# Side-chain changes in a minibinder against a Ruminococcus HNH endonuclease

The target is an HNH endonuclease from Ruminococcus, or possibly one domain of it: MPTRKHISKSTRLKVYEKYNGHCAYCGCELALKEMQVDHMQSVYWYDGANDIENYNPACRMCNFYKSTMPIEDFREQLGKILSRLEKVFIFRLAKKYDLIREIKEPVIFYFEKENLKKVVDFEPKKPIKSDVQEIKHGKWVSTGNTLGYTEYHCSECDNYLFLDSKDDELYNYCPYCGAKMDKEEIND

The starting design is a 64-residue minibinder: GEISEDELLAAVAEKYGEKEARWLRNIIENIDLDDEIDQEMLRDYVELDTPEPEVLEAFERFMR

Modelled complex:
């Protein structure tokens, strides 16, 4: 089975600076030595890119809990934490005494909040993935269907997605290489 | 371990389904099982997310 390549110190620093020394997911501050490098697409099964675009800085807890799972699965799993904690009587007791209160809001990651700030900020930031040319594009190519999941790969970089056939929309941009994905032959 | 990773994951799949078993597999295969912090996080995960007694027993045998 393929393994992750060793990441150079210079690349680790670039990853660290991607979100100003914060975990991409929970937003906590990280010392460089504490940072884990998370691969947004698994290298293990699908030759996910071993480059800066596929890397996120993560704290140990987020890296552990997300593991190699897609971002939306990670978000869903985080959203279940409170219901799982209800099985623990001390958690219920803490709520009775107002030592904690549940916030039933969607999980929004730090990197998503940072992207929203850039949209609201009138000062131009660096271009966001592949907006230099509107014509740069690719296609999602269906390559298999197993047990309700459909495998798609990007025509430009060959990275893969596995999507639940009944729930998922194909991304408008490839999360690996940033190509704008044409809809004419793949899911509308 | 007294039982294999696959045996543990079979118990998880039986009680919680294949998606939960795949999640645990990904965690186990991407941590250092000899690292004390990773062990603590794994134990906390299993005890909270997959607490069925049969799974907890399988987990203890896997970790031995």
């Amino acid at each position: 089975m393929p393994t992750r390549k060793h990441i150079s110190k210079s690349t680790r620093l670039k990853v660290y600076e991607k979100y100003n020394g914060h975990c991409a997911y929970c937003g906590c501050e990280l010392a460089l030595k504490e940072m884990q490098v998370d691969h947004m697409q698994s290298v293990y099964w699908y030759d996910g890119a071993n480059d800066i675009e596929n890397y996120n800085p993560a704290c140990r807890m987020c890296n552990f809990y997300k593991s190699t799972m897609p971002i939306e699965d990670f978000r869903e799993q985080l959203g279940k934490i409170l219901s799982r904690l209800e099985k623990v009587f001390i958690f219920r007791l803490a709520k009775k005494y107002d030592l904690i209160r549940e916030i039933k809001e969607p999980v929004i990651f730090y990197f998503e909040k940072e992207n929203l700030k850039k949209v609201v900020d009138f000062e131009p930031k660096k271009p966001i993935k592949s907006d230099v040319q509107e014509i740069k594009h690719g296609k999602w190519v269906s390559t298999g269907n197993t047990l309700g999941y459909t495998e798609y790969h990007c025509s430009e970089c060959d990275n893969y997605l596995f999507l639940d056939s009944k729930d998922d929309e194909l991304y408008n941009y490839c999360p690996y290489c940033g190509a704008k994905m044409d809809k004419e032959e793949i899911n509308d | 371990g007294e039982i294999s990773e696959d045996e543990l994951l079979a118990a998880v799949a039986e009680k919680y389904g294949e998606k939960e078993a795949r999640w645990l597999r990904n965690i186990i295969e991407n941590i250092d099982l000899d690292d004390e912090i990773d062990q603590e996080m794994l134990r906390d995960y299993v005890e909270l997310d997959t607490p069925e007694p049969e799974v907890l027993e399988a987990f203890e045998r896997f970790m031995r």

The site is largely helical. Target F64 and Y65 offer aromatic surface, with M61, M69 and L85 adding nonpolar side chains, S67 and T68 presenting hydroxyls from a loop, and R60 and R84 supplying positive charge. The starting binder meets this surface with its second and third helices and the loop between them.

All structures and outcomes described here come from computation, and no affinity has been measured. Each round alters the working design, the best one so far, and is judged against it.

## 1. E5I

The change E5I, in the binder's first helix, is predicted to improve binding. Neither the glutamate nor the isoleucine makes lasting contact with the target, and elsewhere binder D49 loses its hydrogen bond to target Q77. The contacts do not explain the gain, although an indirect effect on the binder's own fold is possible. I5 enters the working design.

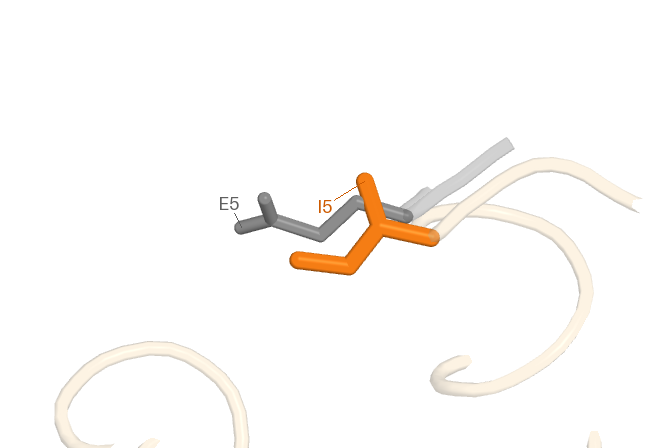
E5I, with no target residue near enough to draw; in all close-ups the old side chain is gray, the new one orange and target residues blue. The close-ups each come from a single predicted structure, whose polar contacts are dashed; the text follows the consensus of the predictions, so the two can differ.

## 2. D35L

With D35L, in the loop between the second and third helices, computed binding goes down sharply. The aspartate forms a salt bridge with target R60, whereas the leucine variant cannot be placed on the target with any confidence. Leucine offers no partner for the arginine's charge and may also suit the loop poorly. D35 stays.

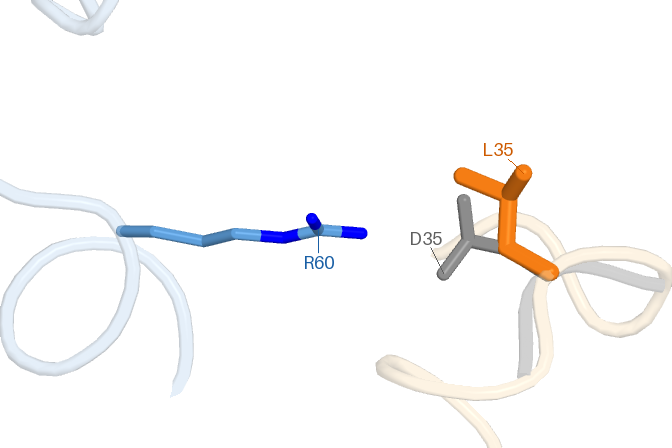
D35L near target R60, with the variant superimposed on the earlier design's pose.

## 3. D38Y

D38Y, in the third helix, underperforms in silico. The aspartate also pairs with target R60. Tyrosine gives up that salt bridge, instead lying against R60 and F64 and hydrogen bonding to target Q36 and N63. Binder N30 gains contact with target S67 and T68, while binder W23 loses its hold on target F74 and the Y65 backbone. The new contacts apparently do not repay these losses, and the change is dropped.

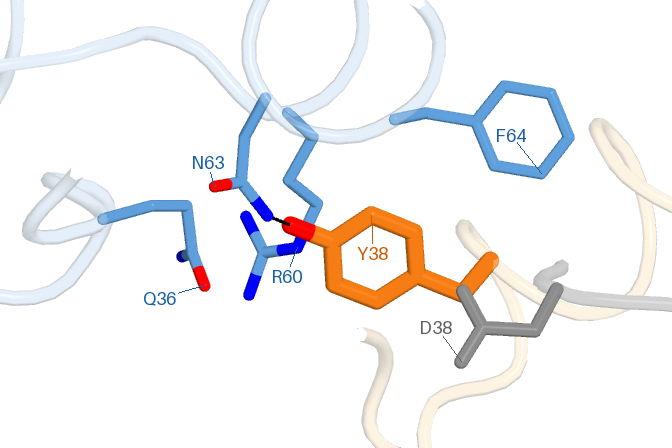
D38Y with target Q36, R60, N63 and F64.

## 4. I27L

I27L, in the second helix, is predicted to impair binding severely. Isoleucine rests against target F64, but with leucine no reliable binding arrangement emerges. The two are equal in size and similarly hydrophobic, so shape is the likely issue: moving the branch one carbon outward may spoil the fit beside the ring. The working design keeps I27.

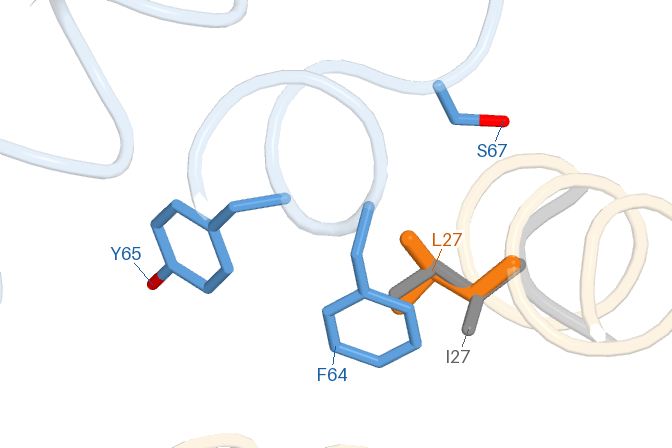
I27L with target F64, Y65 and S67.

## 5. E20D and L48N

Combining E20D in the second helix with L48N in the third gives a design that comes out far behind in the prediction. Beforehand, E20 forms a salt bridge with target R84, and L48 leans on R84 and L85. Afterward, the binder's position is too uncertain to assign contacts. A shorter acid might fall short of the arginine, and an amide supplies less nonpolar surface, but this round cannot separate the two effects. Neither change is kept.

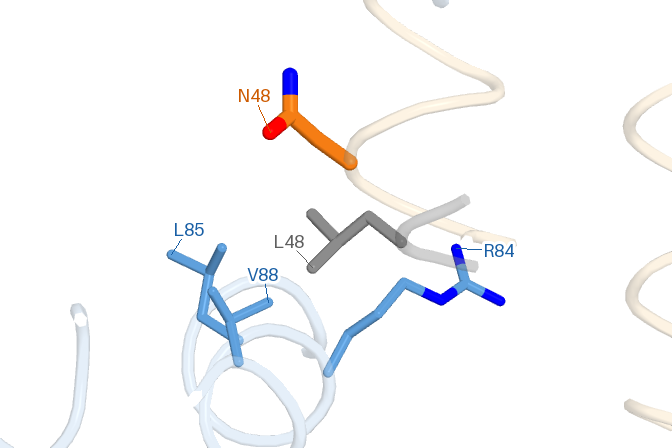
L48N with target R84, L85 and V88.

## 6. D49H and R64S

D49H, in the third helix, and R64S, at the binder's C-terminus, together outperform the working design in silico. D49 lies against target R84 and forms a salt bridge with it. Histidine gives up the charge pair but stays against R84, and it both hydrogen bonds to and presses against target Y65. Elsewhere, binder W23 loses contact with target F74 and the Y65 backbone, and binder L48 with R84.

A polar ring plausibly suits a spot between a tyrosine and an arginine. Binder position 64 has no persistent target contact in either form, yet its share of the gain cannot be excluded. Both changes are carried forward.

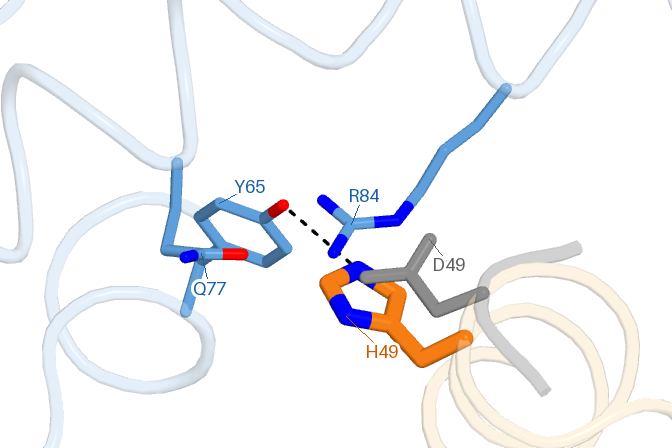
D49H with target Y65, Q77 and R84.

## 7. W23L and H49N

Computed binding goes down when W23L, in the second helix, is paired with H49N. Tryptophan spans target M69, D73 and Q77, while leucine reaches only M69 and Q77. Asparagine preserves the hydrogen bond to target Y65 and the contact with R84, but no longer nestles against Y65. Binder L48 regains R84. Each change replaces a ring with a smaller group, so reduced coverage at either position could be responsible. Both are discarded.

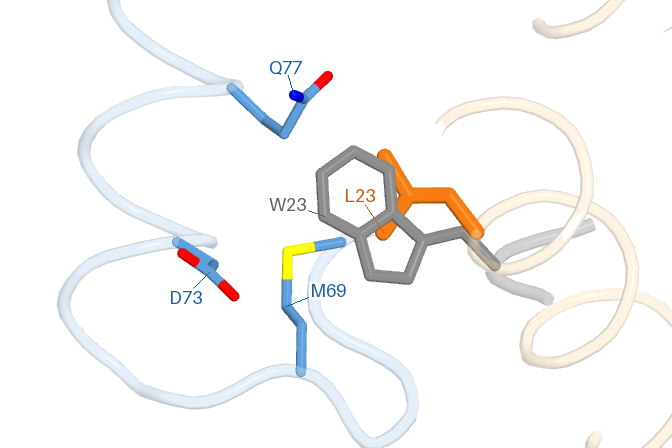
W23L with target M69, D73 and Q77.

## 8. L48D

L48D is predicted to be harmless, though it brings no gain. Leucine contacts target L85, whereas aspartate only grazes R84 and K87. Binder N26 picks up target M69, and binder M41 loses target M61. Position 48 evidently need not be hydrophobic. This casts suspicion on E20D in round 5, although asparagine and aspartate need not behave alike beside these basic residues. L48 is retained.

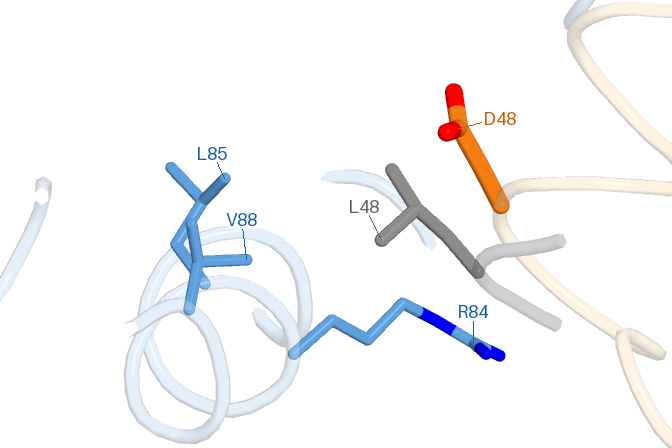
L48D with target R84, L85 and V88.

## 9. M41I

M41I, in the third helix, is predicted to be very harmful. Methionine lies across target R60, M61 and F64, and the isoleucine variant has no dependable modelled position. A long, flexible side chain can probably follow this surface in a way that a shorter one, branched next to the backbone, cannot. The methionine remains.

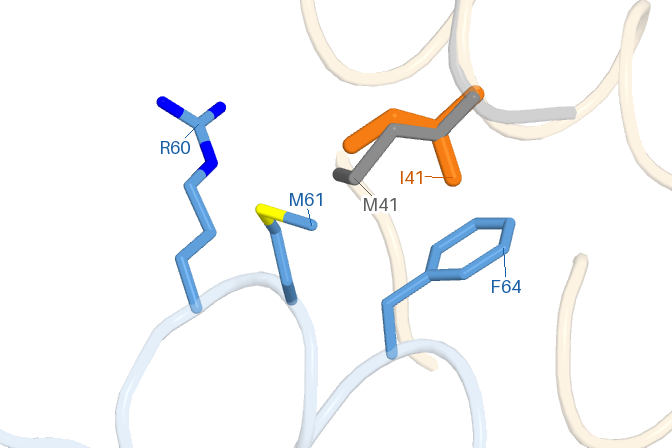
M41I with target R60, M61 and F64, the variant overlaid on the earlier design's pose.

## 10. N26G

The N26G variant, altered in the second helix, comes out ahead in the prediction. Asparagine hydrogen bonds to target T68, while glycine merely brushes S67 and T68. Nearby, binder W23 releases target D73 but settles against Y65, recovers its hydrogen bond to the Y65 backbone and bonds through its own backbone to S67. Although glycine usually destabilizes a helix, removing the side chain may let this one sit more snugly against the target loop. G26 joins the working design.

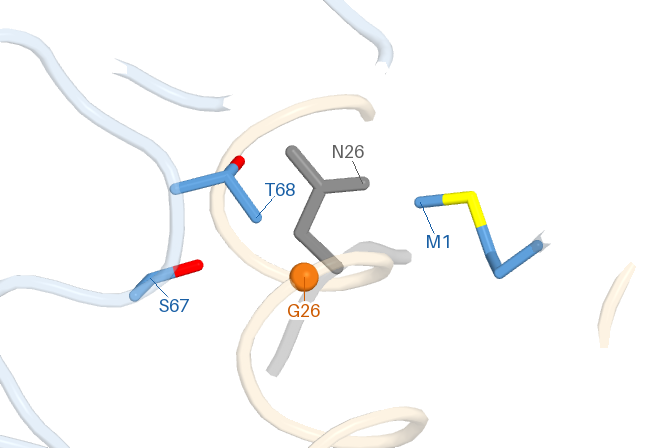
N26G with target M1, S67 and T68.

## 11. E40I

E40I leaves computed binding essentially unchanged. Although position 40 belongs to the third helix and neighbors M41, neither glutamate nor isoleucine engages the target consistently. The added hydrophobic surface seems to have nothing to meet, and the change is not adopted.

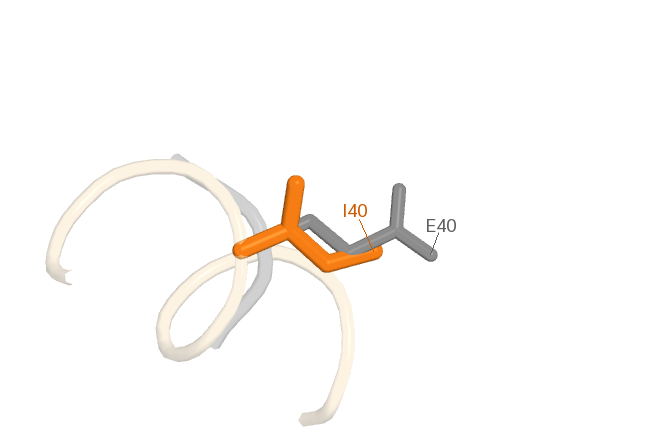
E40I, with no target residue within drawing range.

## 12. R61A

R61A, in the binder's fourth helix, is predicted to be neutral. The arginine has no sustained contact with the target, nor does the alanine, which is consistent with the loss of a charge mattering little here. The working design is unaltered.

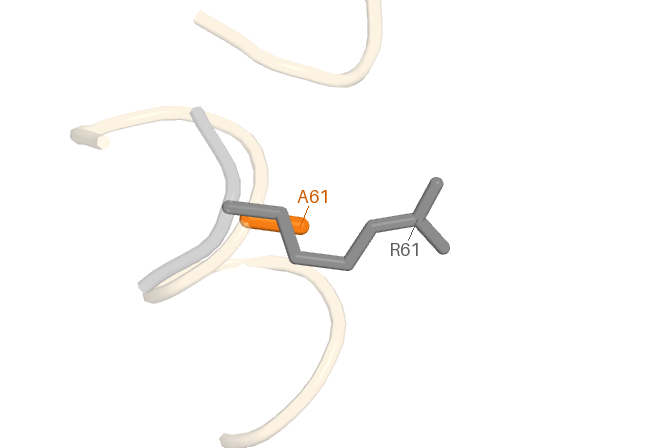
R61A, with no target residue close enough to show.

## 13. I31L and M41V

Together, the loop change I31L and the third-helix change M41V underperform by a wide margin in silico. Leucine maintains the contact of I31 with target F64. Valine also touches F64, but lacks methionine's reach to R60 and M61. Binder D35 and I37 lose R60 as well, and the backbone of binder I27 loses its hydrogen bond to target S67.

M41V is the likelier cause, since it repeats the short, branched shape tried in round 9, but I31L is not tested alone. Neither is kept.

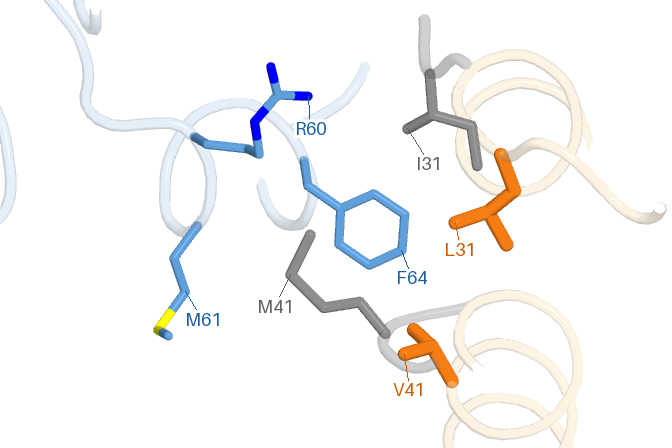
M41V and I31L with target R60, M61 and F64.

## 14. I31A

With I31A, computed binding stays about level. Alanine only skims target R60 and F64, where isoleucine sits against F64. Binder W23 trades target Y65 for D73, binder I27 adds contact with S67, and binder R22 hydrogen bonds to target Y46. A large side chain thus appears dispensable at position 31. The salt bridge between binder D35 and target R60 also disappears, suggesting that its loss alone does not account for round 2. I31 stays.

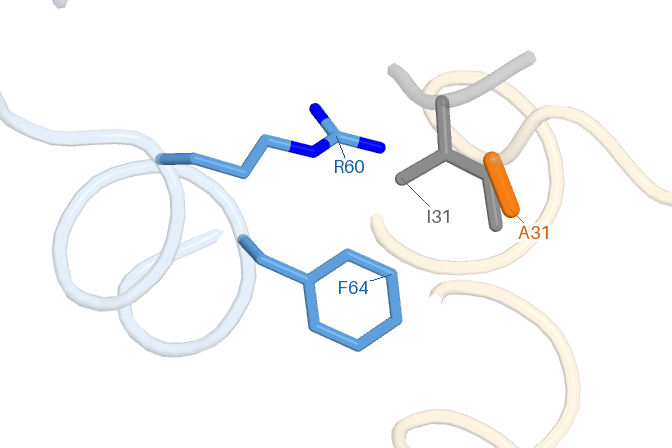
I31A with target R60 and F64.

## 15. R22H

R22H, in the second helix, comes out roughly even in the prediction. Arginine and histidine both lie against target W45, perhaps because each presents a flat group to the indole ring. Binder W23 exchanges its interactions with target Y65 and S67 for contacts with P70 and D73, while the backbone of binder G26 bonds to S67. The working design retains R22.

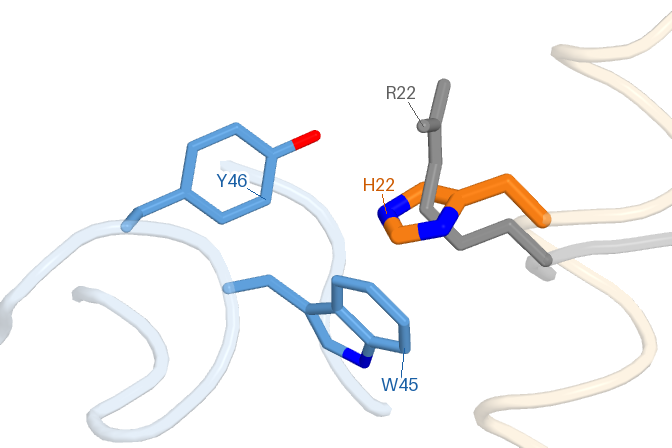
R22H with target W45 and Y46.

## 16. F59Y and E60D

The pair F59Y and E60D, both in the binder's fourth helix, makes no clear difference in silico. These are conservative changes, adding a hydroxyl and shortening an acid, and neither position holds a contact with the target before or after. They are not carried forward.

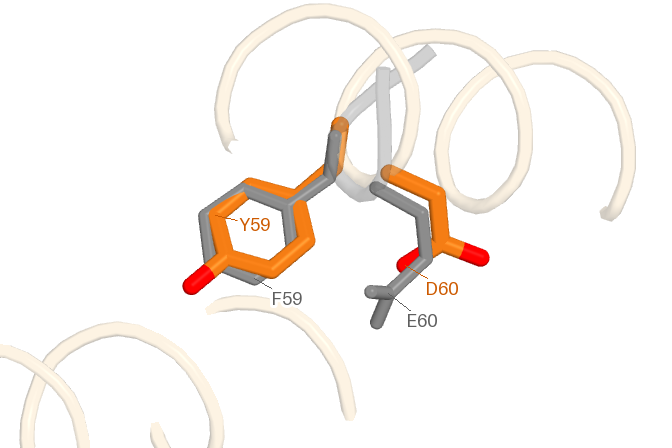
F59Y and E60D, with no target residue near enough to appear.

## 17. D35H and H49F

Introducing D35H with H49F is predicted to impair binding greatly, and the binder shifts on the target. H35 has no stable contact in place of the salt bridge to target R60. H49 touches and hydrogen bonds to both target Y65 and R84, whereas phenylalanine, whose ring has no polar atoms, lies against Q77 instead. Binder W23 loses Y65 and binder I37 loses R60, while new contacts join binder W23, I27 and Y45 to target D73, S67 and M69, respectively.

Polar interactions vanish at both ends of the site, and either change or both may be responsible. D35 and H49 remain.

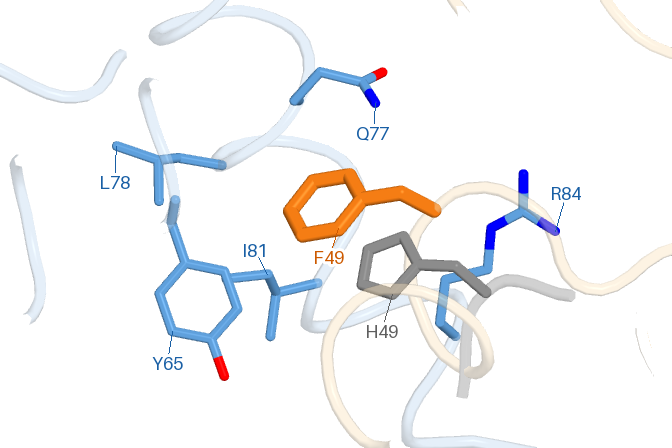
H49F with target Y65, Q77, L78, I81 and R84.

## 18. I27T

I27T is predicted to be harmful. Threonine keeps the contact with target F64 and the backbone hydrogen bond to S67, and adds another bond to S67. Binder R22, W23 and N30 gain interactions with target Y46, D73 and R60, respectively, but W23 loses Y65 and binder D35 loses R60. Threonine shares isoleucine's branching but is smaller and polar. Taken with round 4, this suggests that the position needs both isoleucine's shape and its nonpolar bulk. The change is rejected.

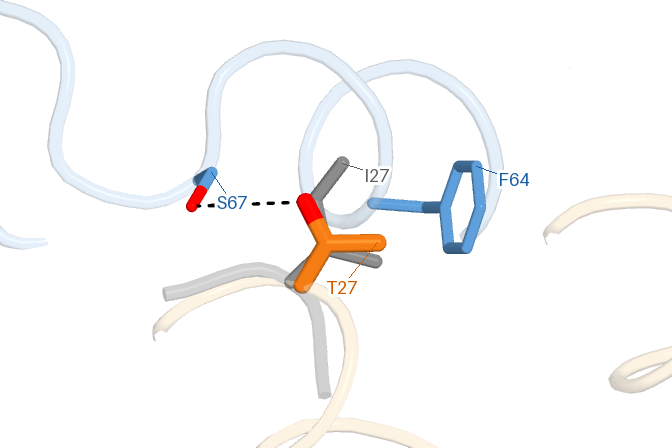
I27T with target F64 and S67.

## The final design and what the target favors

The best design is the one reached in round 10, carrying E5I, N26G, D49H and R64S. Its predicted binding is far better than that of the start, and its interface is modelled with confidence.

Final sequence: GEISIDELLAAVAEKYGEKEARWLRGIIENIDLDDEIDQEMLRDYVELHTPEPEVLEAFERFMS

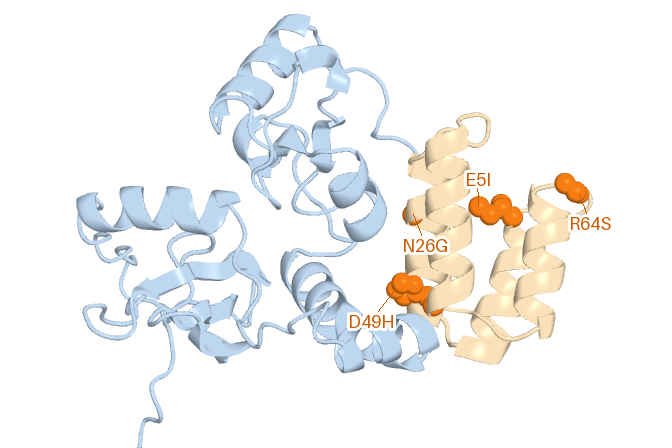
The whole final complex, with the target pale blue, the binder pale orange and side chains that differ from the start as orange spheres.

The predictions favor a precisely shaped nonpolar surface around target F64. Binder I27 and M41 are its most demanding members: isoleucine suits the former, and long, unbranched methionine the latter. Binder L42 and Y45 also cover F64 but are never varied. Beside this patch, the predictions favor acids at binder positions 35 and 38, facing target R60.

Along the target loop containing S67 and T68, glycine is preferred to asparagine at binder position 26, apparently helping W23 reach target Y65. Between target Y65 and R84, the favored residue is histidine at binder position 49, a ring that can also hydrogen bond. The evidence for H49 and W23, like that for keeping E20, comes only from paired changes.

Binder positions 22, 31, 40, 48 and 59 to 61 tolerate the changes tried in their neutral rounds, and the predicted benefit of I5 remains unexplained. The predictions argue against short, branched residues at 41, leucine or threonine at 27, and removal of the acids near target R60. They also caution against choosing a side chain merely because it adds hydrogen bonds, as D38Y and I27T both do while lowering computed binding.